Target, a DUF861 domain-containing protein from unclassified Microbacteriaceae: MNKARVNLYETADSGITDIMEGPWKAIQVVALEPLATTSLTTQGEEHCVFTVEGTATVNEPDGRSWQFSKGDTVSLPLGGTCTITAGPNGFRYLIISMRVD

Starting design, a 68-residue minibinder: GKFSEPTLKAIAIAYLLAYQFKKKGLIKEDPLIYIFPPKEKISEKEFEDLVKENEDLVEKLLKKILEQ

Structure prediction before any mutation:
């Protein structure tokens, strides 16, 4: 599940924010194994998830679900939460996490 | 409610990444951008300005993503 790309983090953690200037807490590429599930919540931070490879089902707390493939994005401003379940070939995504006040 | 400025910038970055994917032929249809919870729409001009401000950063980020 945790496939941290060394190249994306070759700079120190503060260094990643230097090449991506802005209010970033973290910028990571994550790989979920097939059918793995993860949850995203917003507590003091907001998230933006961009699909790099594979597919996923993104589930809302109210039971609605969305199918995501390469190029699709979910933005989670404060108040947002979802679960992400990787498809049969895994799910690789870029996640940008932003500090909010 | 309104978007925070950091989230608007992140959405602009994601939009640009998707555009690059489409330009490279990696996707064929317009991508989905889902925002939860929904927020007040911003003007087209405001979003276009954000996109222009982040083009150089996205090129660097795209390079890092594709090196993997």

The site is a largely hydrophobic sheet surface with an open edge. The binder's first helix lies across target Cys48, Phe50 and Met98, its strand pairs with the backbone of target Thr73 and Ser75, and its second helix reaches target Met20, Val52 and Leu94. All structures and binding effects here are computed, not measured. Each mutant carries binder swaps and is compared with the parent, the best design so far.

The first mutant combines threonine 7 to arginine, leucine 17 to methionine and lysine 64 to arginine, and ranks worse. Arg7 trades threonine's hydrogen bond to target Glu46 for bonds to target Ser75. Met17 stays on target Phe50, while Arg64 lets go of target Ile19. The binder shifts, perhaps to accommodate the long Arg7.

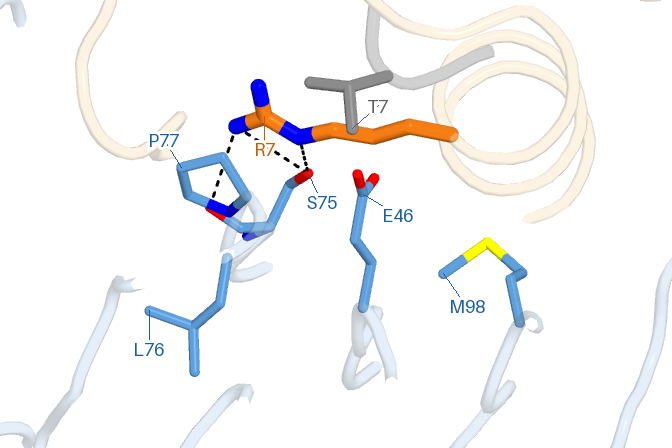
Threonine 7 to arginine near target Glu46, Ser75 and Pro77, with the old side chain gray, the new one orange and target residues blue. Dashes in these pictures mark polar contacts in a single prediction; a bond that most other predictions lack is treated as absent in the text.

Alanine 18 to isoleucine with isoleucine 35 to tyrosine is a large predicted loss. In the parent, Ala18 grazes target Phe50 and Gly71, and Ile35 rests on target Ser75 and Pro77. The mutant cannot be placed reliably, so crowding by the larger side chains is only a guess.

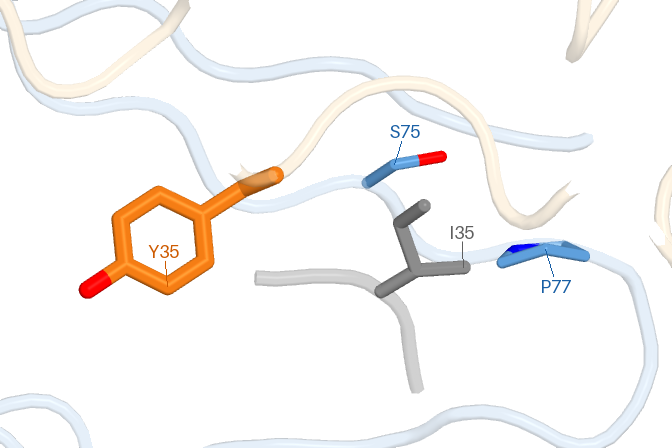
Isoleucine 35 to tyrosine, overlaid on the parent's pose beside target Ser75 and Pro77.

Tyrosine 34 to lysine, leucine 57 to isoleucine and isoleucine 65 to leucine give a better predicted binder, which becomes the parent. On the strand, Lys34 loses tyrosine's hydrogen bond to target Glu60 but keeps the backbone pairing and lies against target Trp66 and Phe68, presumably through its aliphatic stem. In the second helix, Ile57 still meets target Met20, and Leu65 target Val52 and Leu94. These contacts do not readily explain the gain.

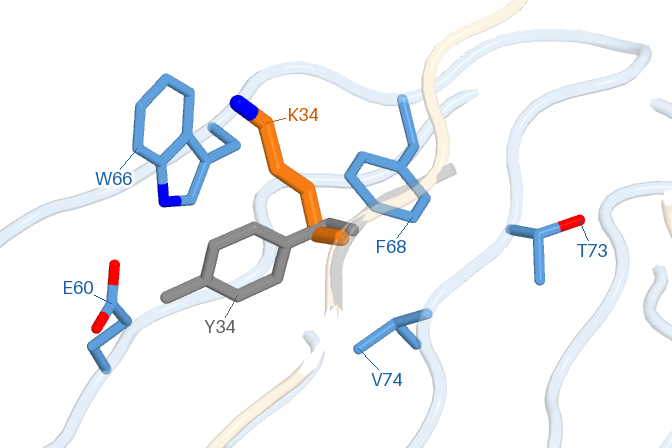
Tyrosine 34 to lysine among target Glu60, Trp66 and Phe68.

With serine 4 to leucine and leucine 32 to methionine, the design scores far below the parent. No dependable pose emerges. Leucine cannot supply Ser4's side-chain hydrogen bond to target Glu46, and Met32 might disturb the loop bonded to target Asp72 and Thr73.

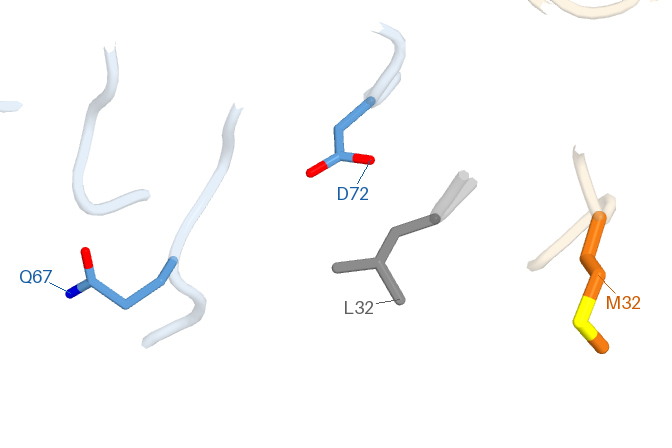
Leucine 32 to methionine, overlaid on the parent's pose near target Gln67 and Asp72.

Leucine 32 to isoleucine plus phenylalanine 36 to histidine ranks far worse. The binder moves, and both positions lose their backbone bonds to the target's sheet edge. Where Phe36 lies against target Glu60, Val74, Leu76 and Cys82, His36 meets target Trp66 instead. A polar ring may suit that mostly nonpolar patch poorly, though Ile32 could equally be responsible.

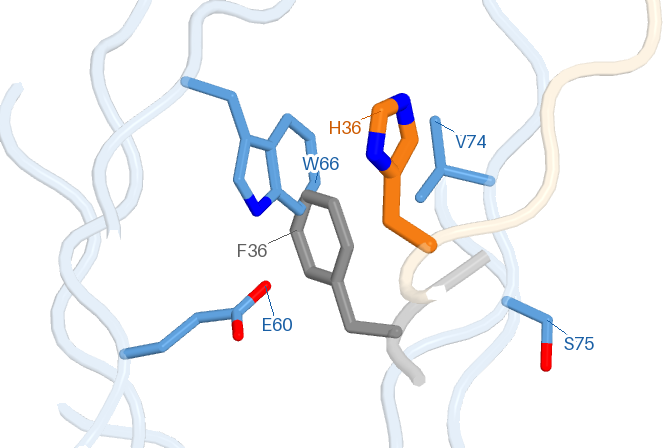
Phenylalanine 36 to histidine near target Glu60, Trp66 and Val74, with the parent overlaid on the new pose.

Swapping phenylalanine 21 to isoleucine and leucine 65 to methionine is predicted to be very harmful. The parent's Phe21 covers target Phe50 and Lys70, and its Leu65 covers target Val52 and Leu94. Losing the aromatic face may matter, but the mutant's placement is too uncertain to tell.

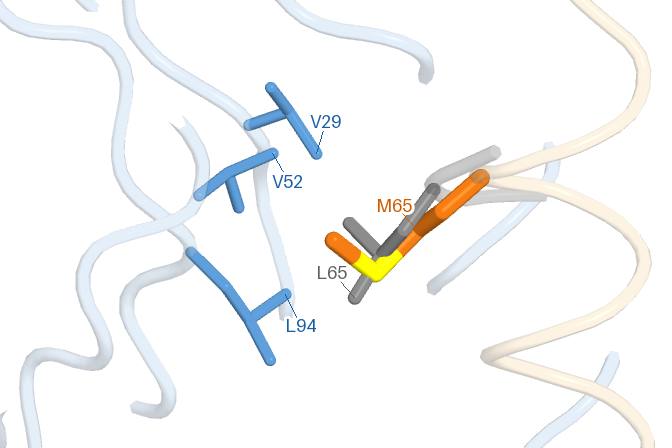
Leucine 65 to methionine, overlaid on the parent's pose by target Val29, Val52 and Leu94.

Isoleucine 13 to phenylalanine with phenylalanine 21 to leucine makes a much poorer predicted binder. In the first helix, Phe13 keeps target Ile96 but exchanges target Trp24 for Met20. Leu21 retains the old partners, while binder Ala14 loses target Phe50. The helix may sit less snugly, although these changes seem modest for such a drop.

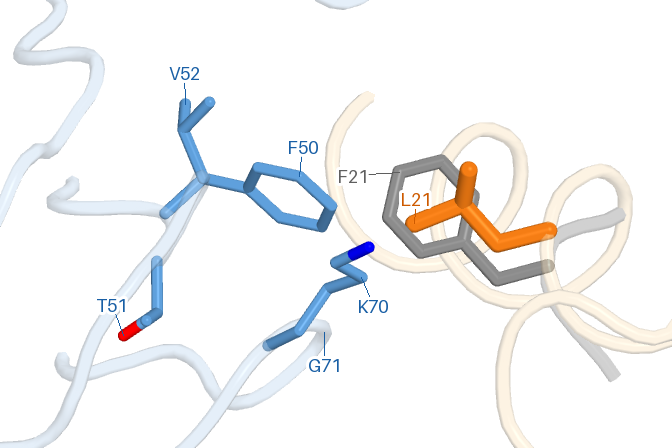
Phenylalanine 21 to leucine beside target Phe50, Val52 and Lys70.

Isoleucine 13 to methionine, leucine 26 to glutamine and leucine 65 to glutamine together rank far worse. The model finds no trustworthy arrangement. The parent's Leu26 only brushes target Lys70, so likelier causes are a polar Gln65 facing target Val52 and Leu94, or the loss of Ile13's fit against target Trp24 and Ile96.

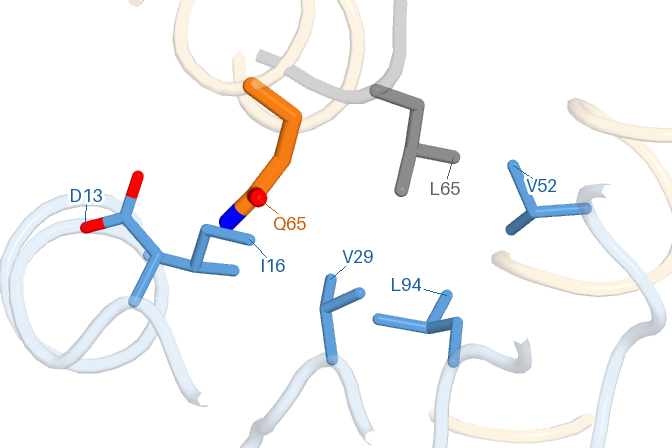
Leucine 65 to glutamine, overlaid on the parent's pose near target Val29, Val52 and Leu94.

A mutant with isoleucine 13 to leucine, leucine 26 to phenylalanine and isoleucine 27 to valine scores far below the parent. Its pose is unresolved. All the swaps stay hydrophobic, which suggests that shape matters, either against target Trp24 and Ile96 or in the binder loop beside target Lys70.

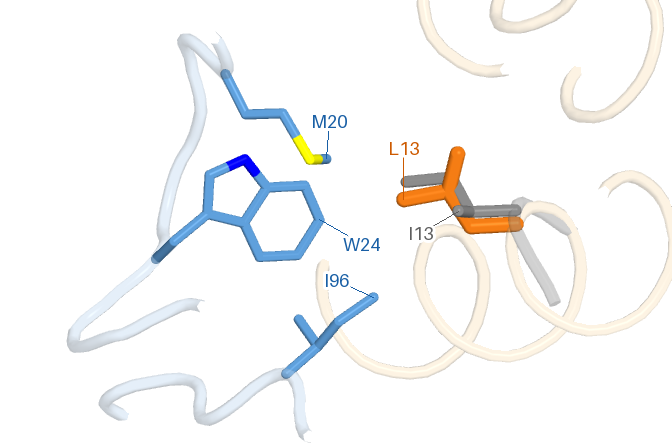
Isoleucine 13 to leucine, overlaid on the parent's pose among target Met20, Trp24 and Ile96.

Alanine 10 to arginine with lysine 64 to arginine brings a large predicted loss. The parent's Ala10 nestles against target Cys48, Ile96 and Met98, and its Lys64 touches target Ile16. A long, charged residue probably fits badly in alanine's nonpolar niche, though there is no firm pose to confirm it.

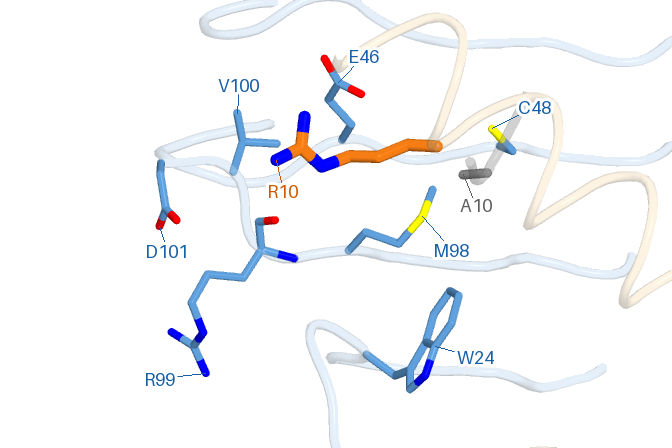
Alanine 10 to arginine near target Trp24, Glu46, Cys48 and Met98.

Phenylalanine 21 to tryptophan with lysine 64 to asparagine ranks better, and both swaps carry forward. Trp21 keeps target Phe50 and Lys70 and extends to target Val52, which binder Leu65 gives up. Asn64 leaves target Ile16 and makes only glancing contact, while binder Leu66 gains target Leu94. The broader ring plausibly covers this hydrophobic patch more fully, but its effect cannot be separated from Asn64's.

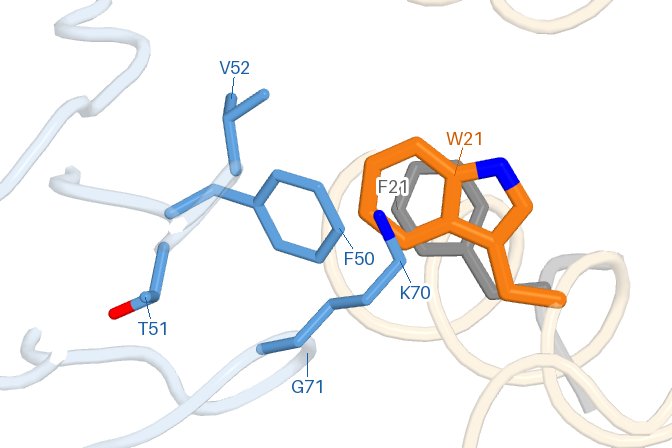
Phenylalanine 21 to tryptophan beside target Phe50, Val52 and Lys70.

Proline 37 to glutamate and lysine 60 to valine are jointly predicted to be very harmful. In the parent, Pro37 follows the strand and lies on target Pro77 and Gly79, while Lys60 meets target Ile19. Glutamate may loosen a loop that proline stiffens, but the mutant has no reliable placement to inspect.

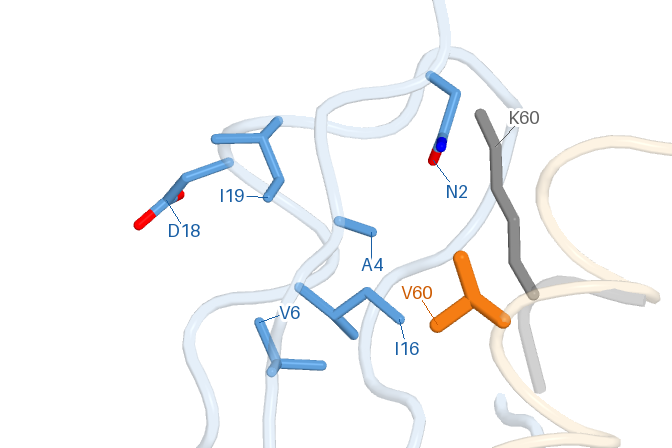
Lysine 60 to valine near target Ile16, Asp18 and Ile19.

Returning tryptophan 21 to phenylalanine, alongside leucine 32 to lysine and isoleucine 33 to tyrosine, gives a much poorer predicted binder. Its position on the target is uncertain. Earlier parents tolerate Phe21, so suspicion falls more on the entry to the strand, where binder Leu32 contacts target Phe68 and Asp72, and binder Ile33 contacts target Thr73.

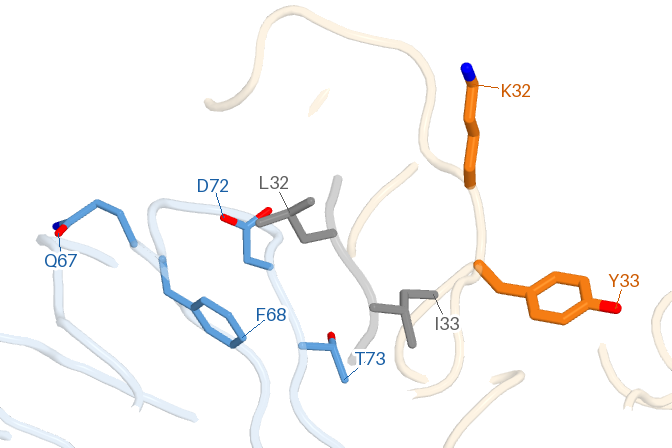
Leucine 32 to lysine and isoleucine 33 to tyrosine, overlaid on the parent's pose by target Phe68, Asp72 and Thr73.

Tryptophan 21 to asparagine, leucine 32 to tyrosine and leucine 66 to aspartate rank far worse together. No convincing complex is found. Small polar groups replace the hydrophobic cover over target Phe50, Val52 and Leu94, and a bulky ring replaces leucine beside target Phe68; any of these could contribute.

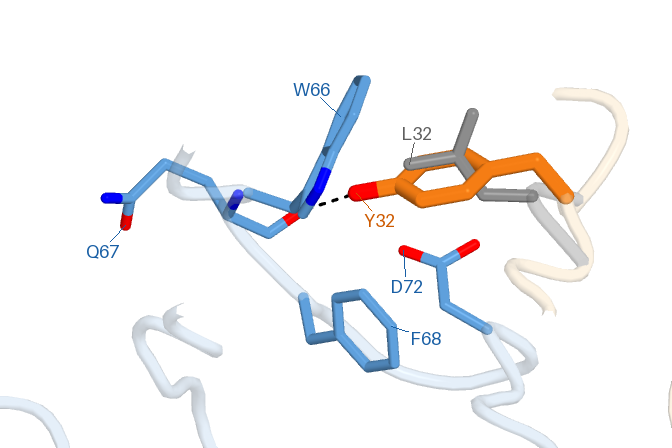
Leucine 32 to tyrosine near target Trp66, Phe68 and Asp72.

Leucine 32 to asparagine with isoleucine 57 to tyrosine scores far below the parent. Tyr57 keeps target Met20 and forms a hydrogen bond to target Trp24, but Asn32 loses the bonds to target Asp72 and Thr73. The binder shifts, and its Leu17 leaves target Phe50. The added bond apparently cannot offset these disruptions.

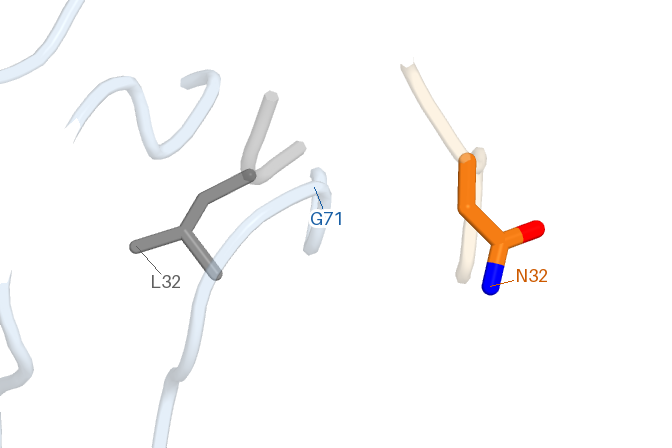
Leucine 32 to asparagine near target Gly71, with the parent overlaid on the new pose.

Leucine 17 to methionine with phenylalanine 36 to isoleucine is a predicted gain, and both swaps are kept. Met17 holds target Phe50 and also reaches target Leu94, while binder Leu66 gains target Phe50. Ile36 drops target Cys82 but preserves the backbone pairing and the contacts with target Glu60, Val74 and Leu76, so a ring seems unnecessary there. Fuller hydrophobic packing may explain the result, though Met17 also appears in the poorer first mutant and neither swap is tested alone.

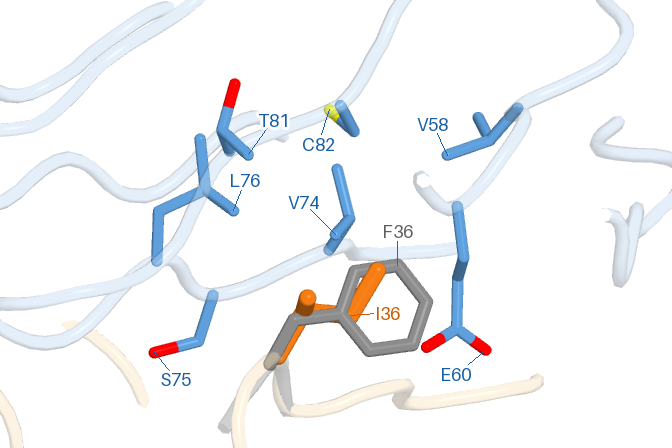
Phenylalanine 36 to isoleucine among target Glu60, Val74, Leu76 and Cys82.

This mutant is the best design overall: GKFSEPTLKAIAIAYLMAYQWKKKGLIKEDPLIKIIPPKEKISEKEFEDLVKENEDIVEKLLKNLLEQ

It ranks far better than the start and has a confidently predicted interface. Its accumulated swaps leave Met17, Trp21, Lys34, Ile36, Ile57, Asn64 and Leu65.

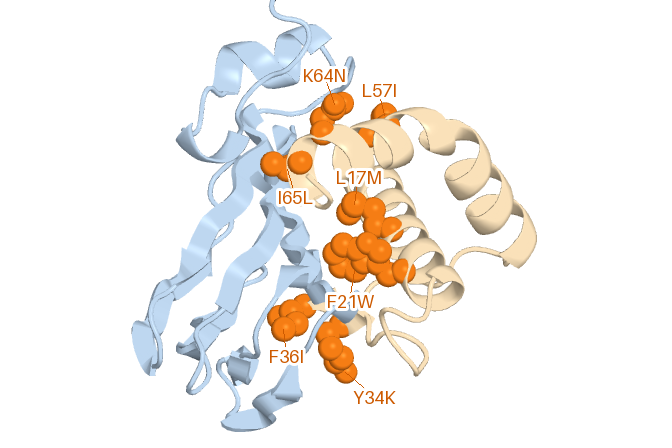
The final complex, with the target pale blue, the binder pale orange and side chains that differ from the start as orange spheres.

The predictions favor a binder that pairs with the target's sheet edge and covers the adjoining hydrophobic face, although grouped swaps make each positional preference an inference. Along the edge, they favor backbone bonds from binder positions 32, 34 and 36 to target Thr73 and Ser75, with leucine at 32, a long stem such as lysine's at 34 and a nonpolar side chain at 36. Every mutant replacing Leu32 ranks far worse.

On the face, they favor small hydroxyl residues at binder positions 4 and 7 for target Glu46, alanine at 10 and isoleucine at 13. Binder Met17, Trp21 and Leu66 cover target Phe50, Val52 and Leu94, while aliphatic residues at binder positions 57 and 61 cover target Met20. The predictions argue against arginine at binder positions 7 or 10, polar groups over the hydrophobic patch, a nonaromatic residue at 21, and new side-chain hydrogen bonds gained at the expense of backbone pairing.